The target was a HEPN domain-containing protein.

Target sequence: MDNPYERLAHAIILQAVKDYRKACKRLKCNPQSEAAHRYFISCQKFFLSEWFKEITDTDGEHLLKKLNEEVGRIDS

Starting minibinder: RRALRLIREIMESVVRESPGEVDSEAVREAATRLAELFAEHGYPIDISRLEELVEEPLEAAQAEVRRRRQ

Folding the sequences together gives this model.
């Protein structure tokens, strides 16, 4: 991961992770938020997309599972 | 990886279209094109967040373009 384009792709993925966490928190506080729901769906689709597989070796399904477990723990 | 090649091609294209050094106009243009690429694939990232991230790859692309001309 010493390629500047790989570093850029990695930073974008981390931003998507941050956006997903934020969307999940917003939906817990306001389940009727259309904007939070759209980000929630968009981030999920991105992590599961063929495009995601083309920018990283990270398994998008595994990442999404871990993020969902994380937000569940924060609730408890 | 095809996506990394597309990203590189965007950065190099912006550099070739910009006279002189990488400036804020080039940064904004690269961020705009990259945001459009990711939005087409489901993630509408904010252009302003990309502007800080594209500076390094733009400088790398400029160095590569200049190296090829020598």
């Amino acid at each position: 991961m010493d390629n500047p384009y790989e570093r850029l792709a990695h930073a974008i993925i981390l931003q998507a992770v941050k956006d997903y966490r934020k969307a999940c928190k917003r939906l817990k506080c306001n389940p009727q938020s259309e904007a939070a729901h759209r980000y929630f769906i968009s981030c999920q689709k991105f992590f599961l997309s063929e495009w995601f597989k083309e920018i990283t070796d990270t398994d998008g399904e595994h990442l999404l599972k871990k993020l969902n477990e994380e937000v569940g723990r924060i609730d408890s | 990886r095809r996506a990394l090649r597309l990203i590189r091609e965007i950065m190099e294209s912006v550099v070739r279209e910009s006279p002189g050094e990488v400036d804020s106009e080039a940064v904004r243009e690269a961020a705009t094109r990259l945001a459009e690429l990711f939005a087409e694939h489901g993630y509408p990232i904010d252009i302003s967040r990309l502007e800080e991230l594209v500076e390094e790859p733009l400088e790398a692309a400029q160095a590569e373009v200049r190296r090829r001309r020598q």

All structures and changes in binding described here were computational predictions, and none was checked by experiment.

## Mutant 1: R1K/F38W

R1K/F38W was expected to reduce affinity relative to the starting design, which served as the first template. Binder F38, in helix 2, had sat against a hydrophobic patch formed by target I12, F46, W51 and I55. The larger tryptophan lost target I55, and nearby binder L34 lost target L8. At the binder's N-terminus, lysine preserved arginine's salt bridge to target D57. A poorly fitting indole therefore seemed the likelier problem, though neither substitution was tested alone.

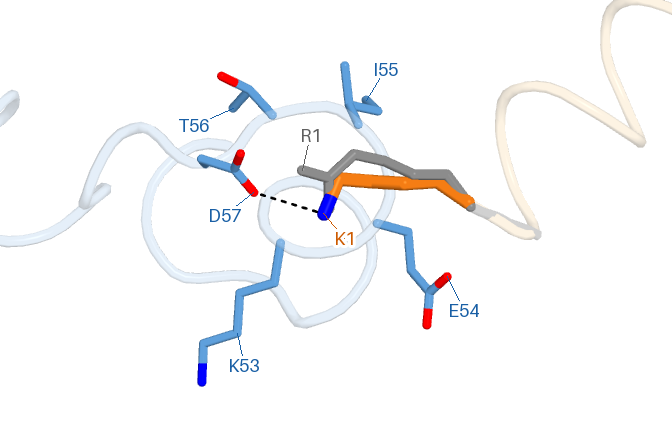
R1K beside target E54, I55, T56 and D57, with the old side chain in gray, the new one in orange and target residues in blue. The close-ups each come from a single predicted structure, whose polar contacts are dashed; the text counts only contacts that most of the models share.

## Mutant 2: L6R/R49K

Predicted affinity was essentially unchanged by L6R/R49K, so the template stayed. In binder helix 1, arginine only grazed target W51, where leucine had rested, while K49 in helix 3 kept the contact with target Q15. Binder L6 apparently contributed little, perhaps because other binder residues also covered that tryptophan.

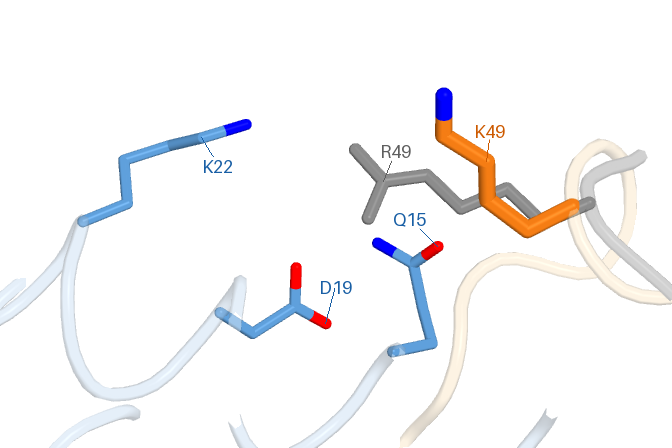
R49K near target Q15, D19 and K22.

## Mutant 3: L4M/Y43G

L4M/Y43G was predicted to destabilize the complex. From the loop after helix 2, binder Y43 had reached target I12, A16, D19, C43 and F46, hydrogen-bonding to D19 and to the backbone of Q15 and A16. Glycine, with no side chain, left almost none of this. Binder M4 added contacts with target Y5, A9 and I55, but these probably could not make up for the missing ring and hydroxyl.

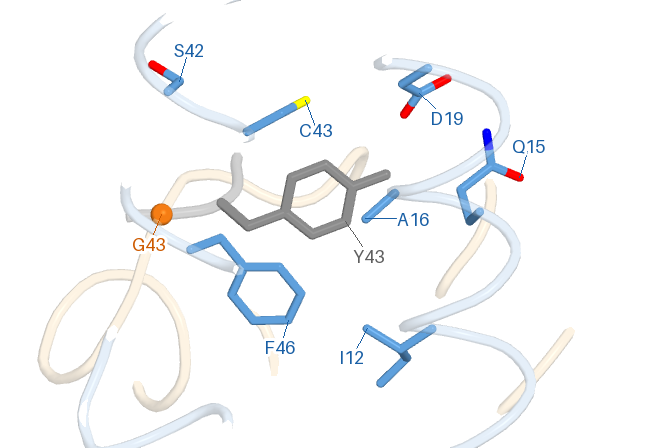
Y43G among target I12, Q15, A16, D19 and F46.

## Mutant 4: L50F/P57A

The helix 3 pair L50F/P57A was expected to hurt binding. Phenylalanine kept leucine's contact with target I12 and spread onto A11 and Q15, but binder L53 lost target A11 and binder I45 lost target Q15. The ring may simply have displaced its neighbors. Alanine also gave up proline's contact with target L8, so either substitution could have been responsible.

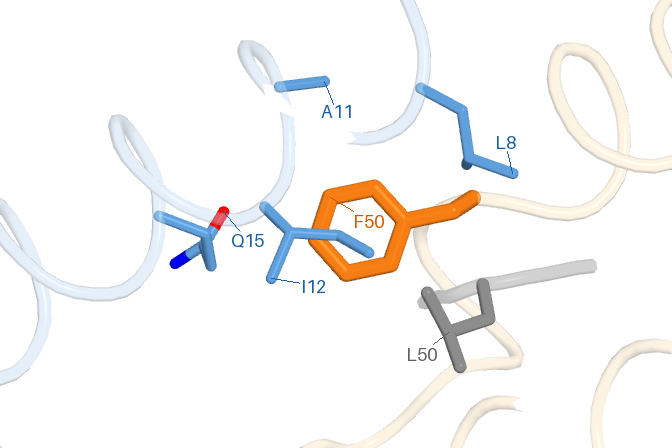
L50F facing target L8, A11, I12 and Q15.

## Mutant 5: G42L/Y43M

With G42L/Y43M, predicted affinity was lower. Binder L42 gained a contact with target K45 and a hydrogen bond from its backbone to target S42. Methionine still met target A16 and F46, but made none of the tyrosine's hydrogen bonds and no longer reached target I12. Hydrophobic bulk alone seemed insufficient here, although removing a flexible loop glycine may have carried its own cost.

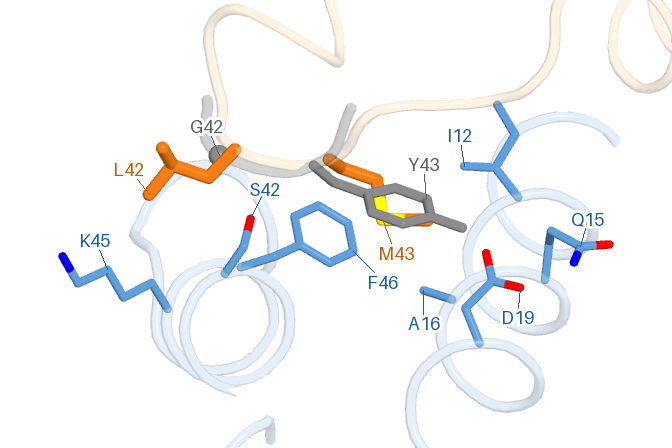
G42L/Y43M with target A16, D19, S42, K45 and F46.

## Mutant 6: L34A/F38L

The L34A/F38L mutant was expected to be a weaker binder. Both substitutions shrank side chains on the target-facing side of helix 2. Alanine fell short of target L8 and I12, which binder L34 had touched, and L38 kept target I12 and W51 while losing F46 and I55. The likely cost was poorer coverage of the target's hydrophobic surface.

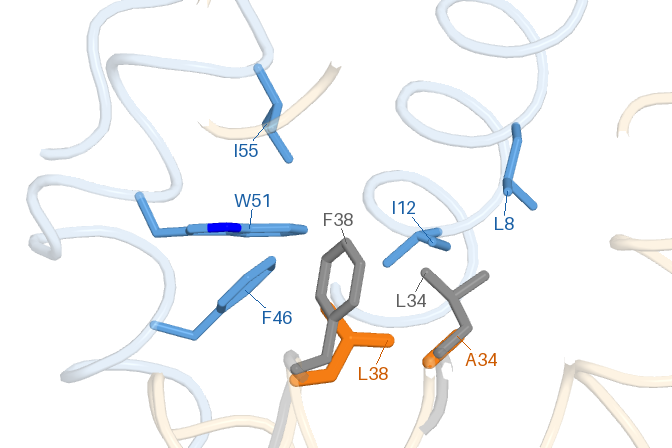
L34A/F38L opposite target L8, I12, F46, W51 and I55.

## Mutant 7: L4Y/R49K

L4Y/R49K was expected neither to help nor to hurt, and was not kept. Binder L4 had touched only target E6, whereas tyrosine also reached Y5, A9 and I55 and hydrogen-bonded to the I55 backbone. Binder K49 again stayed against target Q15. The contacts did not explain why this larger footprint brought no gain.

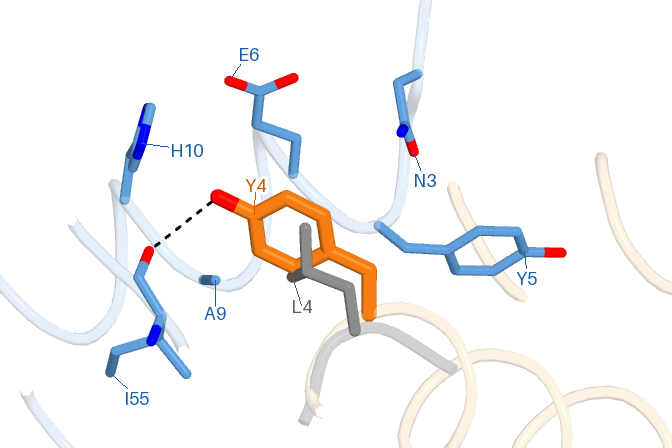
L4Y near target Y5, E6, A9 and I55.

## Mutant 8: H41D/I45T

H41D/I45T was predicted to destabilize the complex severely. Aspartate kept histidine's contact with target W51 and even added a hydrogen bond to it, but placed a charge beside a hydrophobic patch, where shedding water is costly. In the binder's loop, threonine lost isoleucine's hold on target I12 and Q15. Both effects plausibly contributed, and their shares could not be separated.

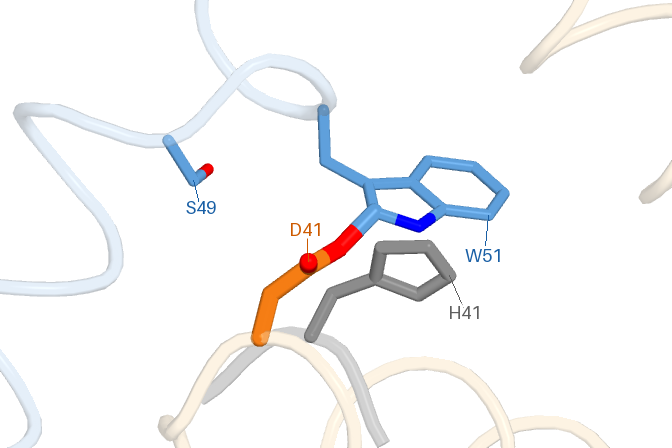
H41D beside target S49 and W51.

## Mutant 9: R1S/A3G

R1S/A3G was expected to enhance affinity and became the new template. Binder R1 had formed a salt bridge with target D57, and binder A3 had nestled against target W51, E54 and I55. In their place, serine hydrogen-bonded to the backbone of target E54, and glycine made a backbone-to-backbone hydrogen bond with the same residue. Binder L4 also gained target I55. Smaller side chains may have let the start of helix 1 approach closely enough for these bonds, outweighing the lost salt bridge.

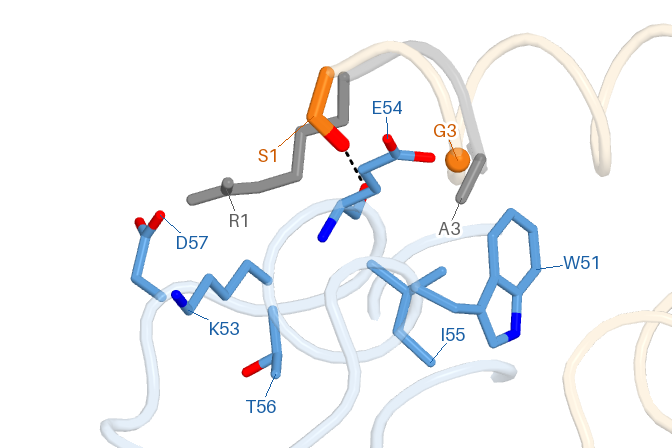
R1S/A3G with target W51, E54, I55 and D57.

## Mutant 10: S1F/G3H

Against the new template, S1F/G3H lowered predicted affinity. Phenylalanine found no lasting contact, and histidine only brushed target E54. The hydrogen bonds to that residue's backbone disappeared, as did its salt bridge with binder R2, consistent with bulky residues holding the N-terminus away.

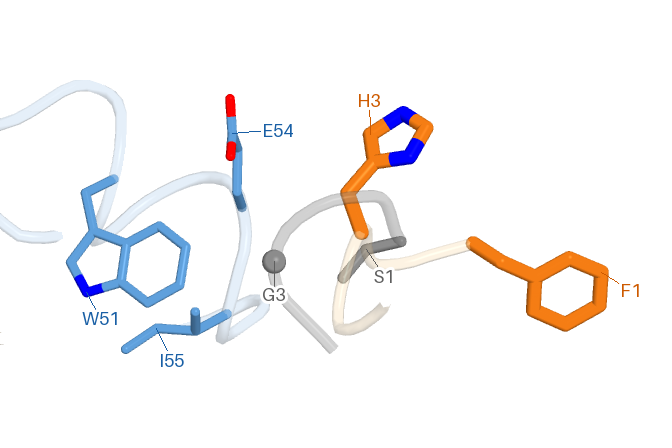
S1F/G3H near target W51, E54 and I55.

## Mutant 11: I7K/L37Q

I7K/L37Q was expected to hurt. Binder I7 had lain against target Y5, whereas lysine met target L8 instead. Glutamine remained on target W51, as leucine had. Both positions still touched the target, but polar side chains were probably poorer partners for these largely nonpolar surfaces.

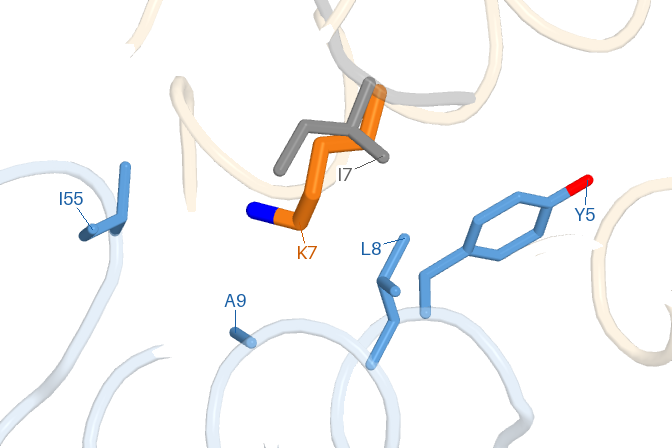
I7K with target Y5, L8, A9 and I55.

## Mutant 12: G3I/Y43W

Predicted affinity was far lower for G3I/Y43W. Isoleucine traded glycine's backbone hydrogen bond for side-chain contacts with target W51, E54 and I55. Tryptophan touched more of the target than the template's tyrosine, adding I12, Q15, S42 and C43, but lost the hydrogen bond to target D19. Both substitutions thus exchanged a specific polar interaction for bulk, apparently a poor trade in combination.

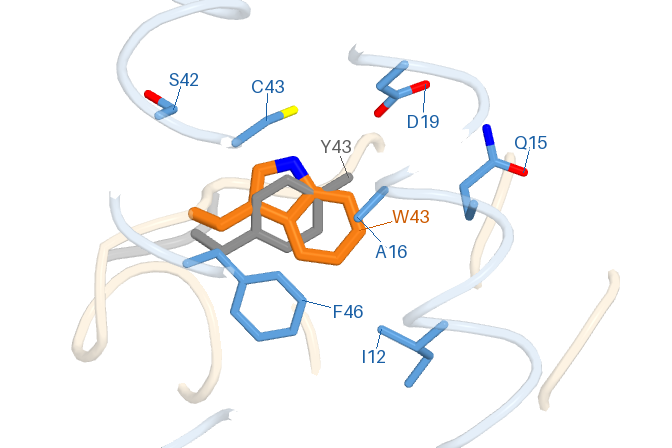
Y43W among target I12, Q15, A16, D19, S42, C43 and F46.

## Mutant 13: V27K/P57S

V27K/P57S was predicted to stabilize the complex, and both substitutions joined the template. Proline had touched target Y5 and L8, while serine kept Y5 and hydrogen-bonded to the backbone of target P4. Removing a proline may also have relaxed helix 3, since proline lacks the amide hydrogen a helix normally uses. Binder position 27 had no persistent target contact before or after, though an indirect effect remained possible.

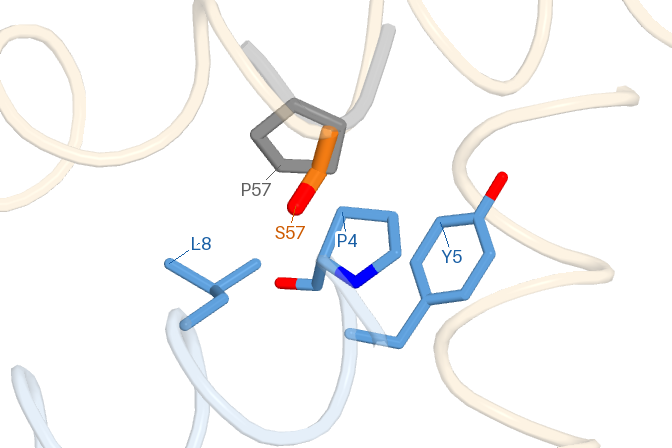
P57S beside target P4, Y5 and L8.

## Mutant 14: F38Y/L50A

F38Y/L50A was expected to reduce affinity. Tyrosine retained all of phenylalanine's partners, but alanine could not reach target I12 as binder L50 had. Binder Y43 and I45 also lost interactions with target Q15. The missing leucine was the more visible defect, although a hydroxyl in the hydrophobic patch might have cost something too.

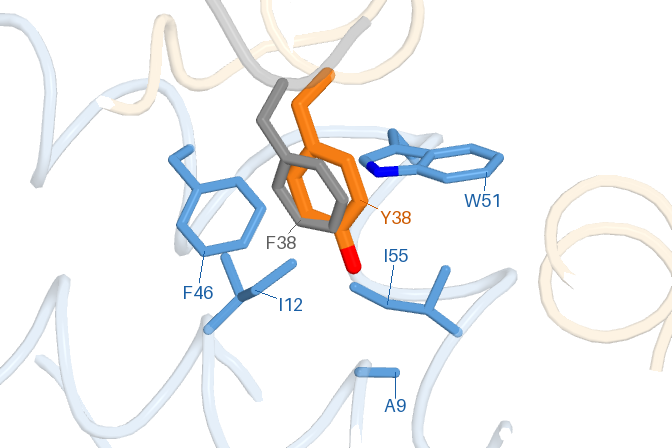
F38Y facing target I12, F46, W51 and I55.

## Mutant 15: S57A/A63P

S57A/A63P was expected to give a weaker binder. Alanine touched target Y5 and L8 but lost serine's hydrogen bond to target P4, and the salt bridge between binder E56 and target R7 also went. Binder position 63 stayed off the interface, yet a proline there could have disturbed helix 3, so the result did not establish the value of the serine itself.

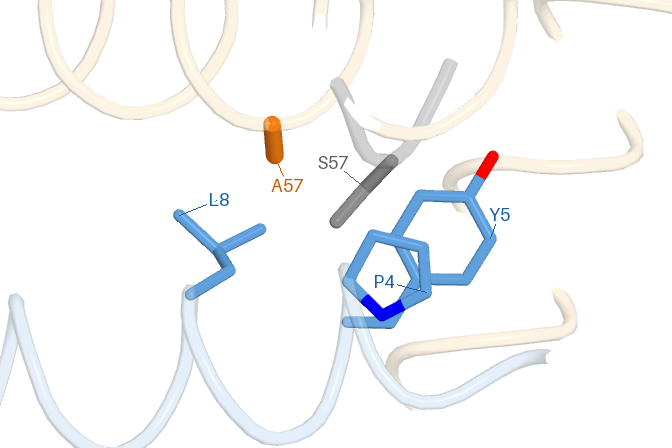
S57A beside target P4, Y5 and L8.

## Mutant 16: M11L/P44I

Predicted affinity was higher with M11L/P44I, which became the template. Leucine kept methionine's contact with target Y5. In the loop, proline had leaned on target Y39, whereas isoleucine hydrogen-bonded to it through its own backbone, possibly helped by having the amide hydrogen that proline lacks. Binder I7 gained target W51, and binder S57 gained target L8 while losing its bond to target P4, so that bond appeared dispensable. Neither substitution could be credited alone.

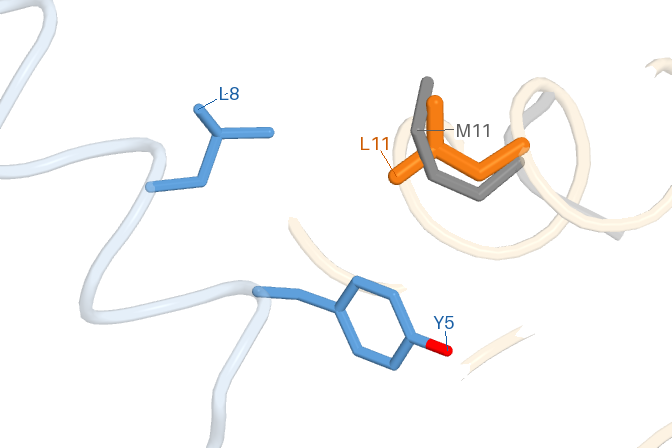
M11L next to target Y5 and L8.

## Mutant 17: L4M/E25R

L4M/E25R left predicted affinity about where it was, and the template was retained. Methionine added target Y5 and A9 to leucine's contacts with E6 and I55, while binder position 25 remained clear of the target. As with tyrosine earlier, extra contact from position 4 brought no evident benefit.

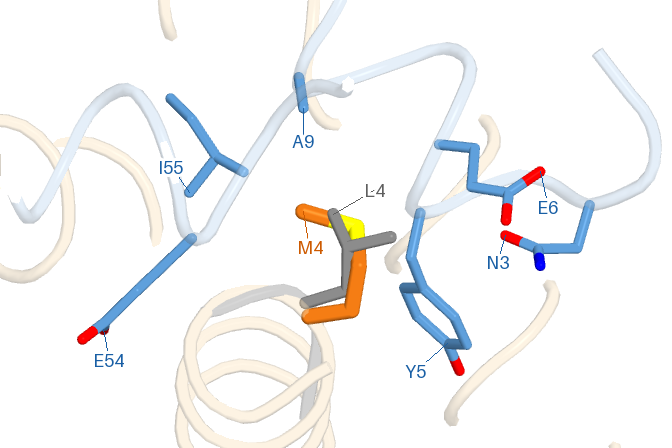
L4M near target Y5, E6, A9 and I55.

## Mutant 18: S1R/G3A

S1R/G3A, which restored the original N-terminus, was predicted to destabilize the complex. Arginine recovered the salt bridge to target D57 and bonded to the backbone of target K53, and alanine settled against target W51 and E54. The hydrogen bonds to the target's E54 backbone were lost, however. This mirrored mutant 9 and supported the serine and glycine pair in a second background.

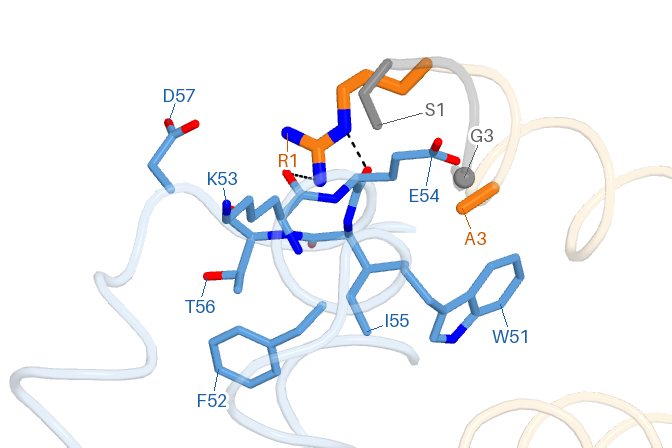
S1R/G3A with target W51, K53, E54, I55 and D57.

## The final design

The best design was mutant 16, carrying R1S/A3G/M11L/V27K/P44I/P57S relative to the start. Its predicted affinity was much higher than the starting design's, and its interface was modelled with confidence.

Final sequence: SRGLRLIREILESVVRESPGEVDSEAKREAATRLAELFAEHGYIIDISRLEELVEESLEAAQAEVRRRRQ

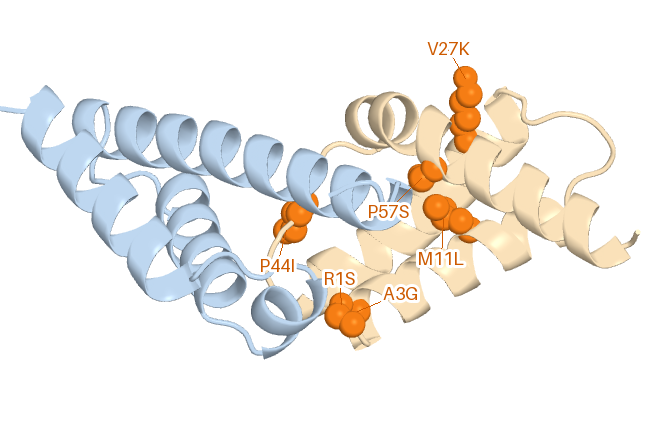
The final complex, with the target in pale blue, the binder in pale orange and side chains that differ from the start as orange spheres.

## What the predictions favored

The predictions favored hydrophobic side chains of matching size over target Y5, L8, I12, F46, W51 and I55. Phenylalanine at binder position 38 was central, supported by aliphatic residues at 7, 11, 37, 45 and 50 and by histidine at 41. Binder position 43 did best as tyrosine, whose ring met target F46 and whose hydroxyl could bond to target D19. Mutants carrying glycine, methionine or tryptophan there all had lower predicted affinity.

At the edges, the models preferred serine and glycine at binder positions 1 and 3, close to the backbone of target E54, and designs with isoleucine at 44 and serine at 57 in place of proline. Binder positions 4, 6 and 49 appeared tolerant of the replacements tried. Because substitutions came in pairs, these individual preferences remained inferences.

The predictions argued against bulk at binder positions 1 and 3, against shrinking or enlarging the central hydrophobic side chains, against making them polar or charged, and against proline within helix 3. Touching more of the target did not reliably raise predicted affinity, particularly when it cost a well-placed hydrogen bond.